# Mutating a nanobody against a CENP-V/GFA domain protein

The target was a CENP-V/GFA domain-containing protein from Alphaproteobacteria.

Target sequence: MSEDKKIKAGSCLCGAVKFEVAGPLREIIMCHCTMCQKSSGHHFAATAANTTDLHVSDSGSLKWFKSSEYAERGFCSSCGSSLFWRMHGRDTTSILMGSFDEDIKLPVSSHVFMGERKSYYTPDASIIGHDTYPKGS

Starting nanobody, numbered sequentially along the chain: QVQLQESGGGLVEAGGSLRLSCLGSGLKYPLFLRGWFRQAPGKEREFVASIFLHYDETNYADSVKGRFTISRDNAKNTVYLQMSSLKPEDTAVYYCAGEDIYYRTVWGQGTQVTVSS

Every structure and binding outcome described here was computed, not measured.

## H54S and Y102R

With H54S in CDR2 and Y102R in CDR3, the interface was predicted to be better than that of the starting nanobody. S54 kept the backbone hydrogen bond that histidine had made with target G136 and also packed against target Y133, to which binder F32 gained a backbone hydrogen bond. Position 102 had no steady contact before or after. The smaller serine may have let the target's tail settle closer, but neither mutation was tested alone. This variant became the working design.

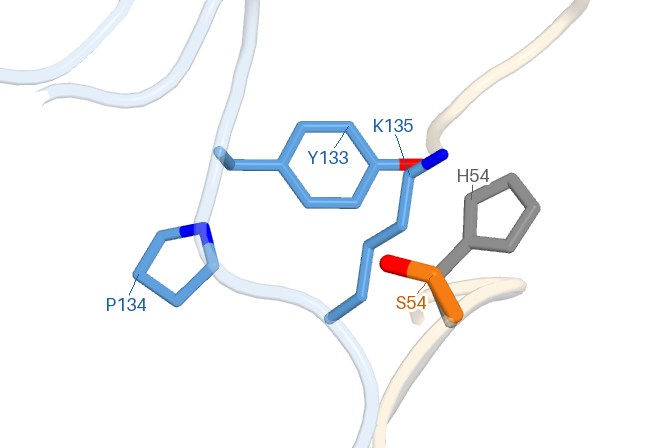
H54S beside target Y133, P134 and K135, with the old side chain in gray, the new one in orange and target residues in blue. The close-ups each come from a single predicted structure, whose polar contacts are dashed; the description keeps to bonds found in a majority of the models.

## Y103D

Upon Y103D in CDR3, the complex was predicted to form about as readily as before. Tyrosine had packed against target C33, M35 and F113 and hydrogen-bonded to E116. Aspartate kept only the M35 contact and brought its negative charge near that of E116. Binder I101 reached target T132, while several contacts elsewhere lapsed. The contacts do not explain why this apparent mismatch cost so little. Y103 was retained.

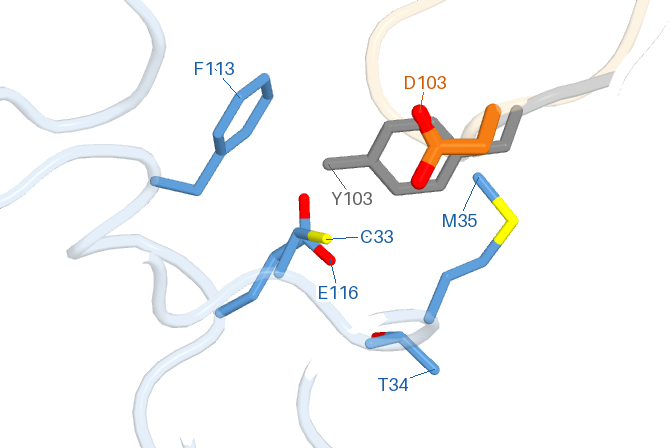
Y103D with target C33, T34, M35, F113 and E116.

## S50T

Modeling S50T in CDR2 suggested impaired binding. Threonine packed against target Y70 as serine had, but binder F47 lost Y70 and touched G89 instead, and binder F32 and S54 lost interactions with Y133. The added methyl group probably crowded the space around the Y70 ring. Serine stayed.

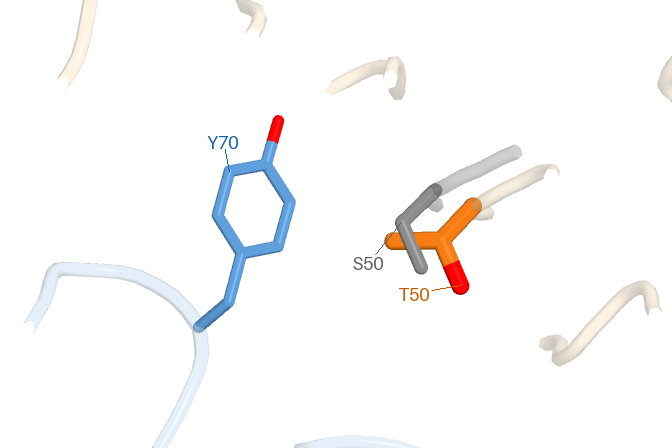
S50T next to target Y70.

## G35L

For predicted binding, G35L in CDR1 was very harmful. Glycine had hydrogen-bonded to target Y70 through its backbone, whereas the leucine variant could not be placed reliably on the target. Lacking a side chain, glycine plausibly left room that the tyrosine needed. The mutation was dropped.

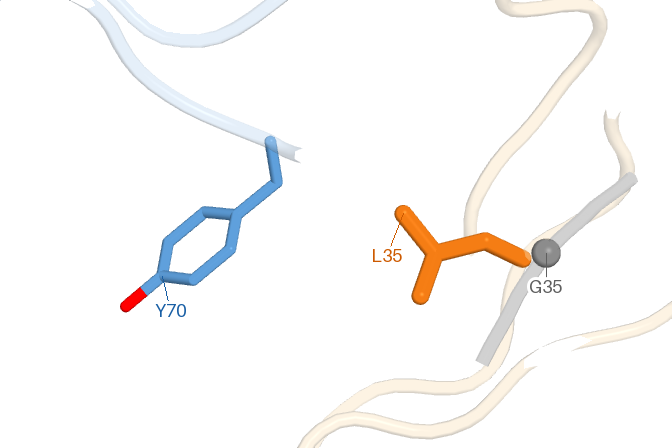
G35L next to target Y70.

## S50D

The affinity of the S50D variant was estimated to be far lower than that of the working design. The serine's contact with target Y70 gave way to a complex with no dependable geometry. Burying a carboxylate beside an aromatic ring would be costly, and together with S50T this suggested a need for a small, neutral residue. S50 was kept.

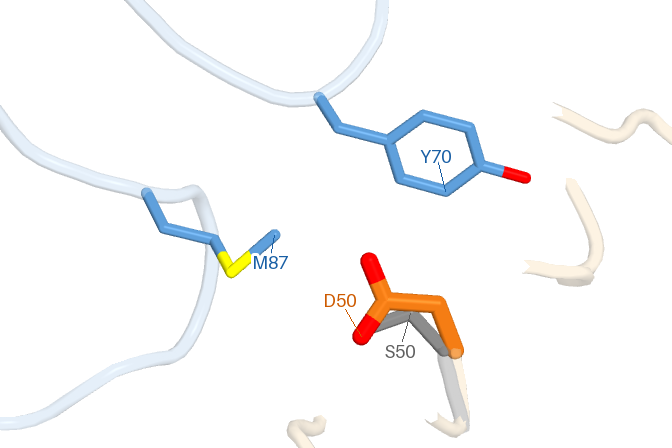
S50D near target Y70 and M87, with the variant overlaid on the earlier design's pose.

## L33H

With L33H in CDR1, the modeled interface was much worse than that of the working design. Leucine had supplied a nonpolar surface for target Y70, and with histidine no convincing arrangement emerged. The more polar, rigid imidazole was presumably a poor substitute in that environment. Leucine remained.

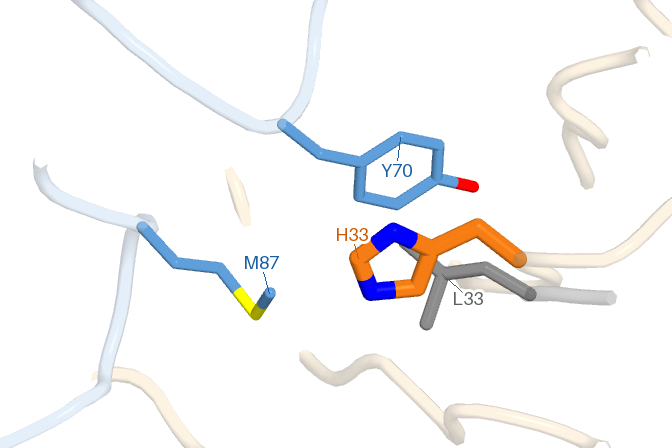
L33H near target Y70 and M87.

## Y103M

After Y103M, the complex was expected to form roughly as readily. Methionine preserved the packing against target C33, M35 and F113 but gave up the hydrogen bond to E116. As with aspartate, binder I101 gained target T132 and binder E99 lost its bond to target S68. Position 103 evidently did not require a ring, and the working design was unchanged.

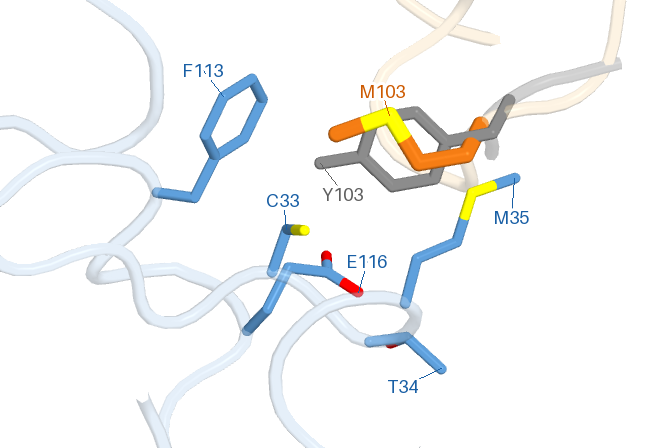
Y103M with target C33, T34, M35, F113 and E116.

## Y103H

In the model, Y103H appeared to enhance binding. Histidine kept the packing against target C33, M35 and F113 and the hydrogen bond to E116, and it also packed against E116. Binder F32 and S54 lost interactions with target Y133. A compact ring able to donate a hydrogen bond may have suited this partly nonpolar, partly acidic patch, although the contacts changed little. Y103H joined the working design.

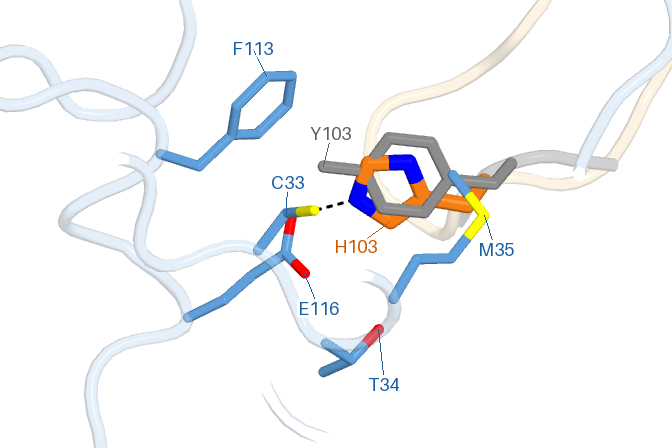
Y103H with target C33, T34, M35, F113 and E116.

## N59W

N59W in CDR2 was strongly detrimental to computed binding. Like asparagine, tryptophan lay against target G89 and R90, and it extended to M87, while binder Y55 gained target P134. However, binder E57 lost its salt bridge to R90 and binder F32 its packing on Y133. The bulky indole seemed to win its extra contact at its neighbors' expense, and it was not adopted.

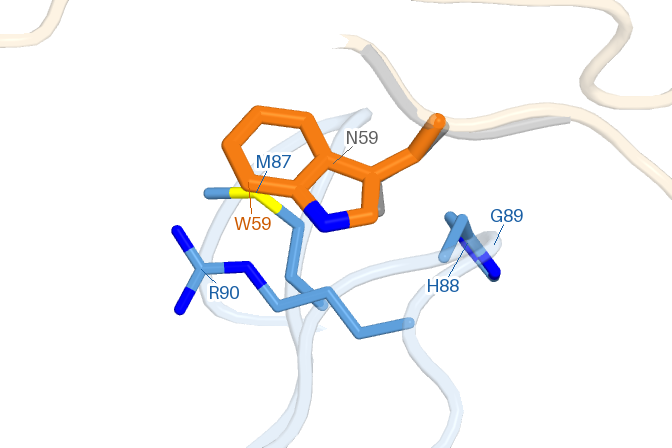
N59W with target M87, H88, G89 and R90.

## F32Q and S50D

The variant combining F32Q in CDR1 with S50D had a much lower estimated affinity than the working design. F32 had packed against target F113 and Y133, and S50 against Y70, but the variant had no trustworthy pose. Because S50D had done similar damage alone, little could be learned about glutamine at 32. Both mutations were discarded.

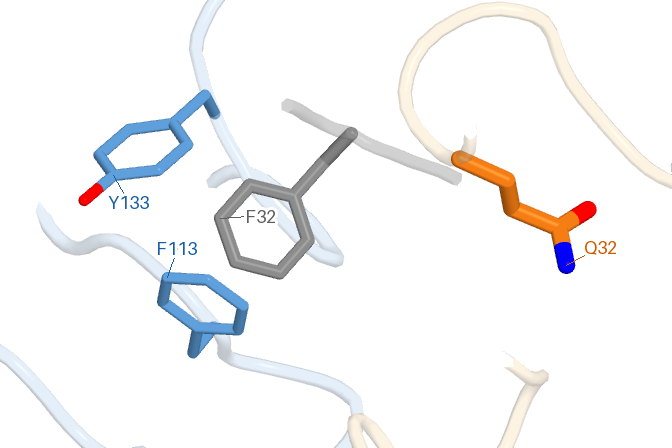
F32Q near target F113 and Y133, with the variant overlaid on the earlier design's pose.

## H103F

The interface with H103F was predicted to be about equal to that of the working design. Phenylalanine packed against target C33, M35 and F113 but lost histidine's interactions with E116. The hydrogen bond therefore looked dispensable and could not by itself explain histidine's earlier advantage. H103 stayed.

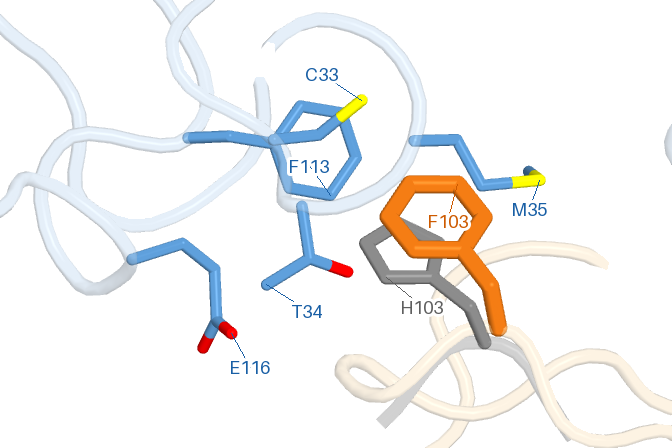
H103F with target C33, T34, M35, F113 and E116.

## S54E and H103F

With S54E and H103F together, the modeled complex formed about as readily. S54 had hydrogen-bonded to the backbone of target P134 and G136, whereas glutamate only grazed K135. F103 touched target C33 and M35 without reaching F113 or E116. Those residues were picked up by binder I101, which packed against F113, and binder R102, which formed a salt bridge with E116. This rearrangement may have offset the losses. Neither mutation was carried forward.

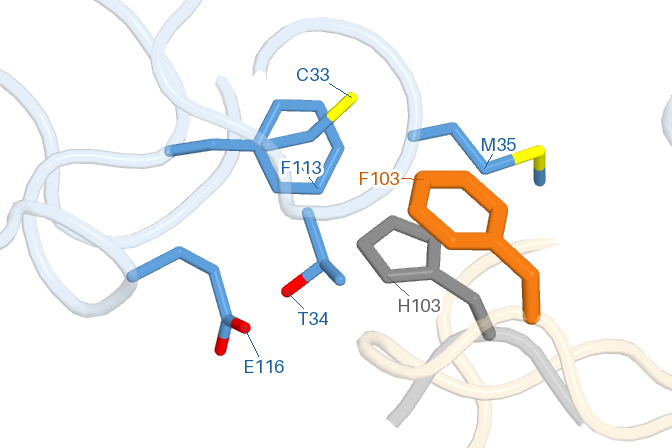
H103F, in the variant also carrying S54E, with target C33, T34, M35, F113 and E116.

## S54M and T105I

Modeled together, S54M and the CDR3 mutation T105I appeared to impair binding severely. S54 had bonded to the target's tail and T105 had rested against target E69, but the variant's position was uncertain. Both mutations replaced a small hydroxyl-bearing residue with a larger nonpolar one beside polar groups, so either could have been responsible. Both were set aside.

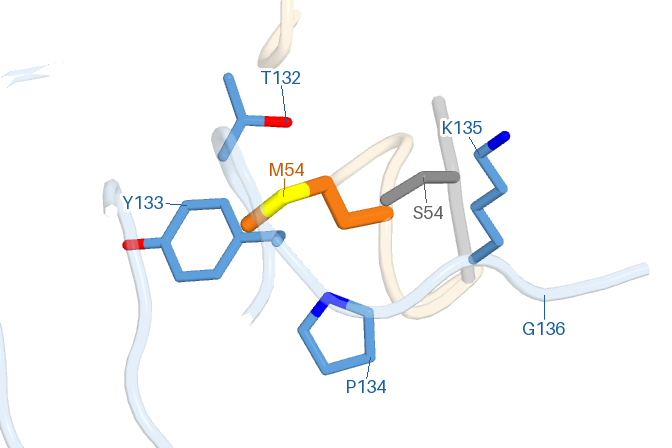
S54M along target T132 to G136, with the variant overlaid on the earlier design's pose.

## G35I

G35I was unfavorable for predicted binding. Glycine's backbone hydrogen bond to target Y70 was replaced by a glancing contact. Y70 lost binder F37, F47 and S50 and met F32 instead, while binder R45 came near the like-charged target K66. The tyrosine appeared to have been pushed from its pocket, supporting the steric reading of G35L. Glycine was retained.

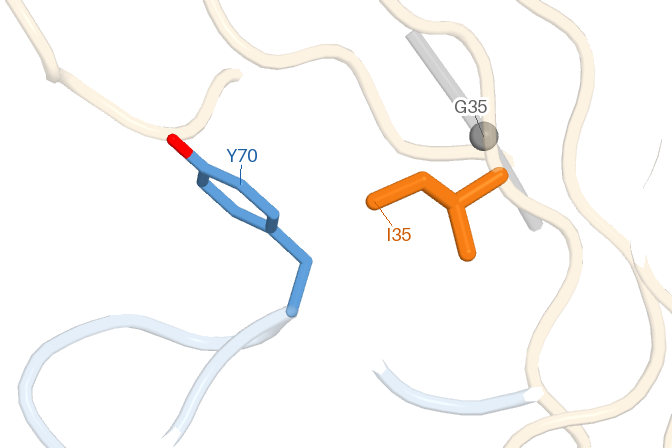
G35I next to target Y70.

## F32I

The F32I variant's estimated affinity was higher than that of the working design. Isoleucine kept phenylalanine's packing against target F113 and Y133 and added T132, and binder S54 gained contact with target K135. A shorter, branched hydrophobic side chain may have fitted more closely among these residues. F32I was incorporated.

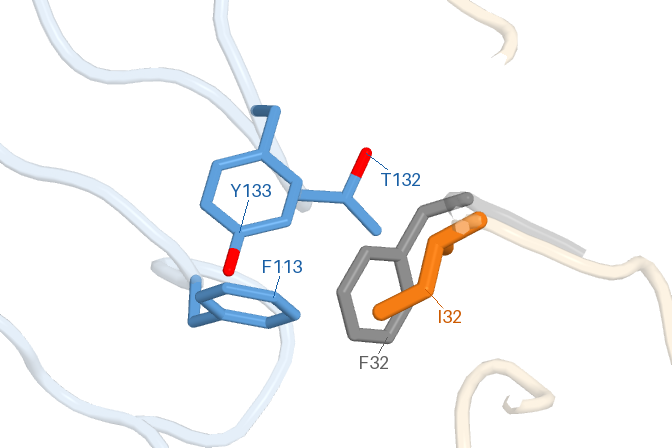
F32I with target F113, T132 and Y133.

## L33R and Y55S

With L33R and the CDR2 mutation Y55S, the computed interface was far poorer. Leucine had touched target Y70 and M87, but arginine kept only Y70. Y55 had packed against target Y133 and S137, whereas serine scarcely reached G136. Binder S54 also lost target K135, and binder E99 its bond to target S68. A charge at a nonpolar site and the removal of an aromatic ring were both plausible causes. Neither mutation was kept.

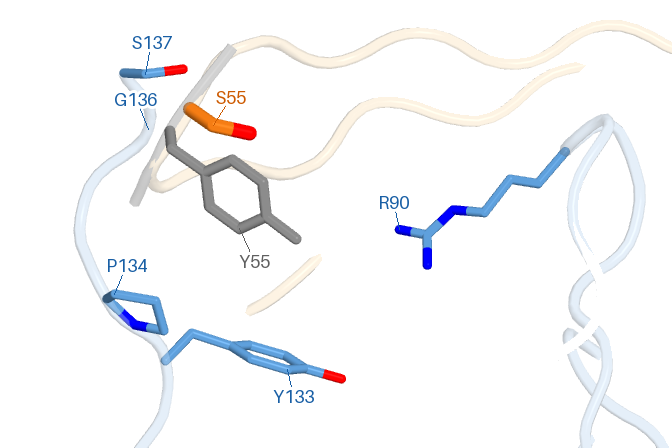
Y55S with target R90, Y133, P134, G136 and S137.

## A97L

Upon A97L in CDR3, the complex was predicted to form less readily. Leucine preserved alanine's backbone hydrogen bond to target Y70 and added packing against E69 and Y70, but binder E99 lost its hydrogen bond to target S68. Extra bulk beside Y70 again seemed to disturb the fit. Alanine remained.

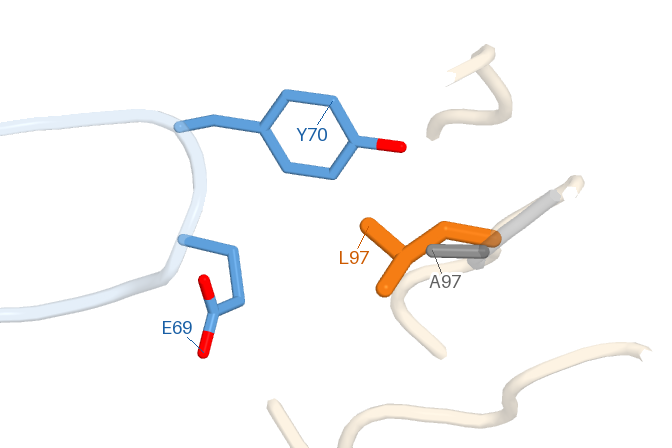
A97L with target E69 and Y70.

## G98M

For modeled binding, G98M in CDR3 was harmful. Methionine, like glycine, only brushed target Y70, while binder I32 lost target T132 and binder S54 lost target K135. Local contacts offered no explanation, though glycine's flexibility may have helped to shape CDR3. G98 was kept.

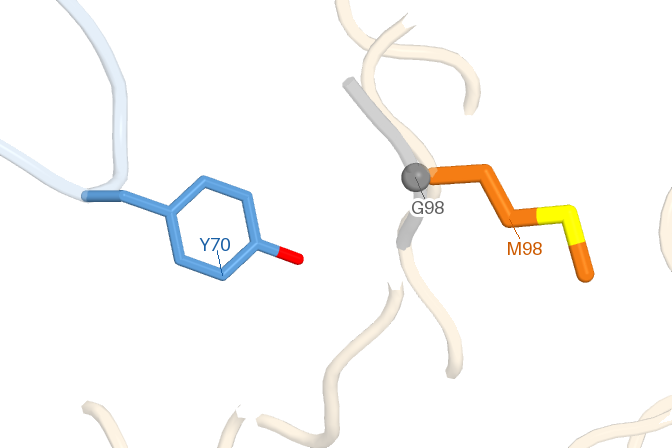
G98M near target Y70.

## The resulting design

The best design carried F32I, H54S, Y102R and Y103H. It was predicted to bind far better than the starting nanobody, with moderate confidence in the modeled interface.

Final sequence: QVQLQESGGGLVEAGGSLRLSCLGSGLKYPLILRGWFRQAPGKEREFVASIFLSYDETNYADSVKGRFTISRDNAKNTVYLQMSSLKPEDTAVYYCAGEDIRHRTVWGQGTQVTVSS

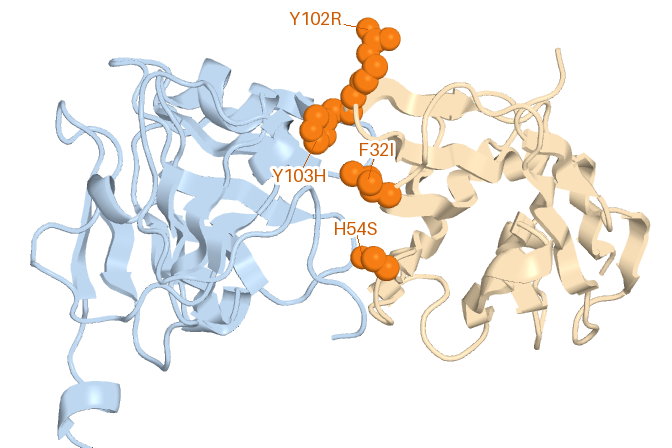
The final complex, with the target in pale blue, the nanobody in pale orange and side chains that differ from the start as orange spheres.

## What the target wants from a binder

Above all, the predictions favored an undisturbed pocket for target Y70. Binder L33, F37, F47, S50 and E99 packed around it, and the backbones of G35 and A97 hydrogen-bonded to it. The preferred residues were glycine at 35 and 98, serine at 50, alanine at 97 and a nonpolar leucine at 33.

Around target F113 and the tail from T132 to S137, the models favored a compact hydrophobic residue at binder position 32. The aromatic F52 and Y55 supported this region, and S54 bonded to the tail's backbone, although changes at 54 and 55 were never isolated. Binder position 103, facing target C33, M35, F113 and E116, was tolerant, with histidine preferred to tyrosine and phenylalanine about as good as histidine. Salt bridges from binder E57 to target R90 and from binder K65 to target D91 completed the interface.

The predictions argued against added bulk or charge around target Y70, a polar replacement for binder L33, and a large ring at binder position 59. Extra contacts were no gain when they came at the cost of neighboring interactions.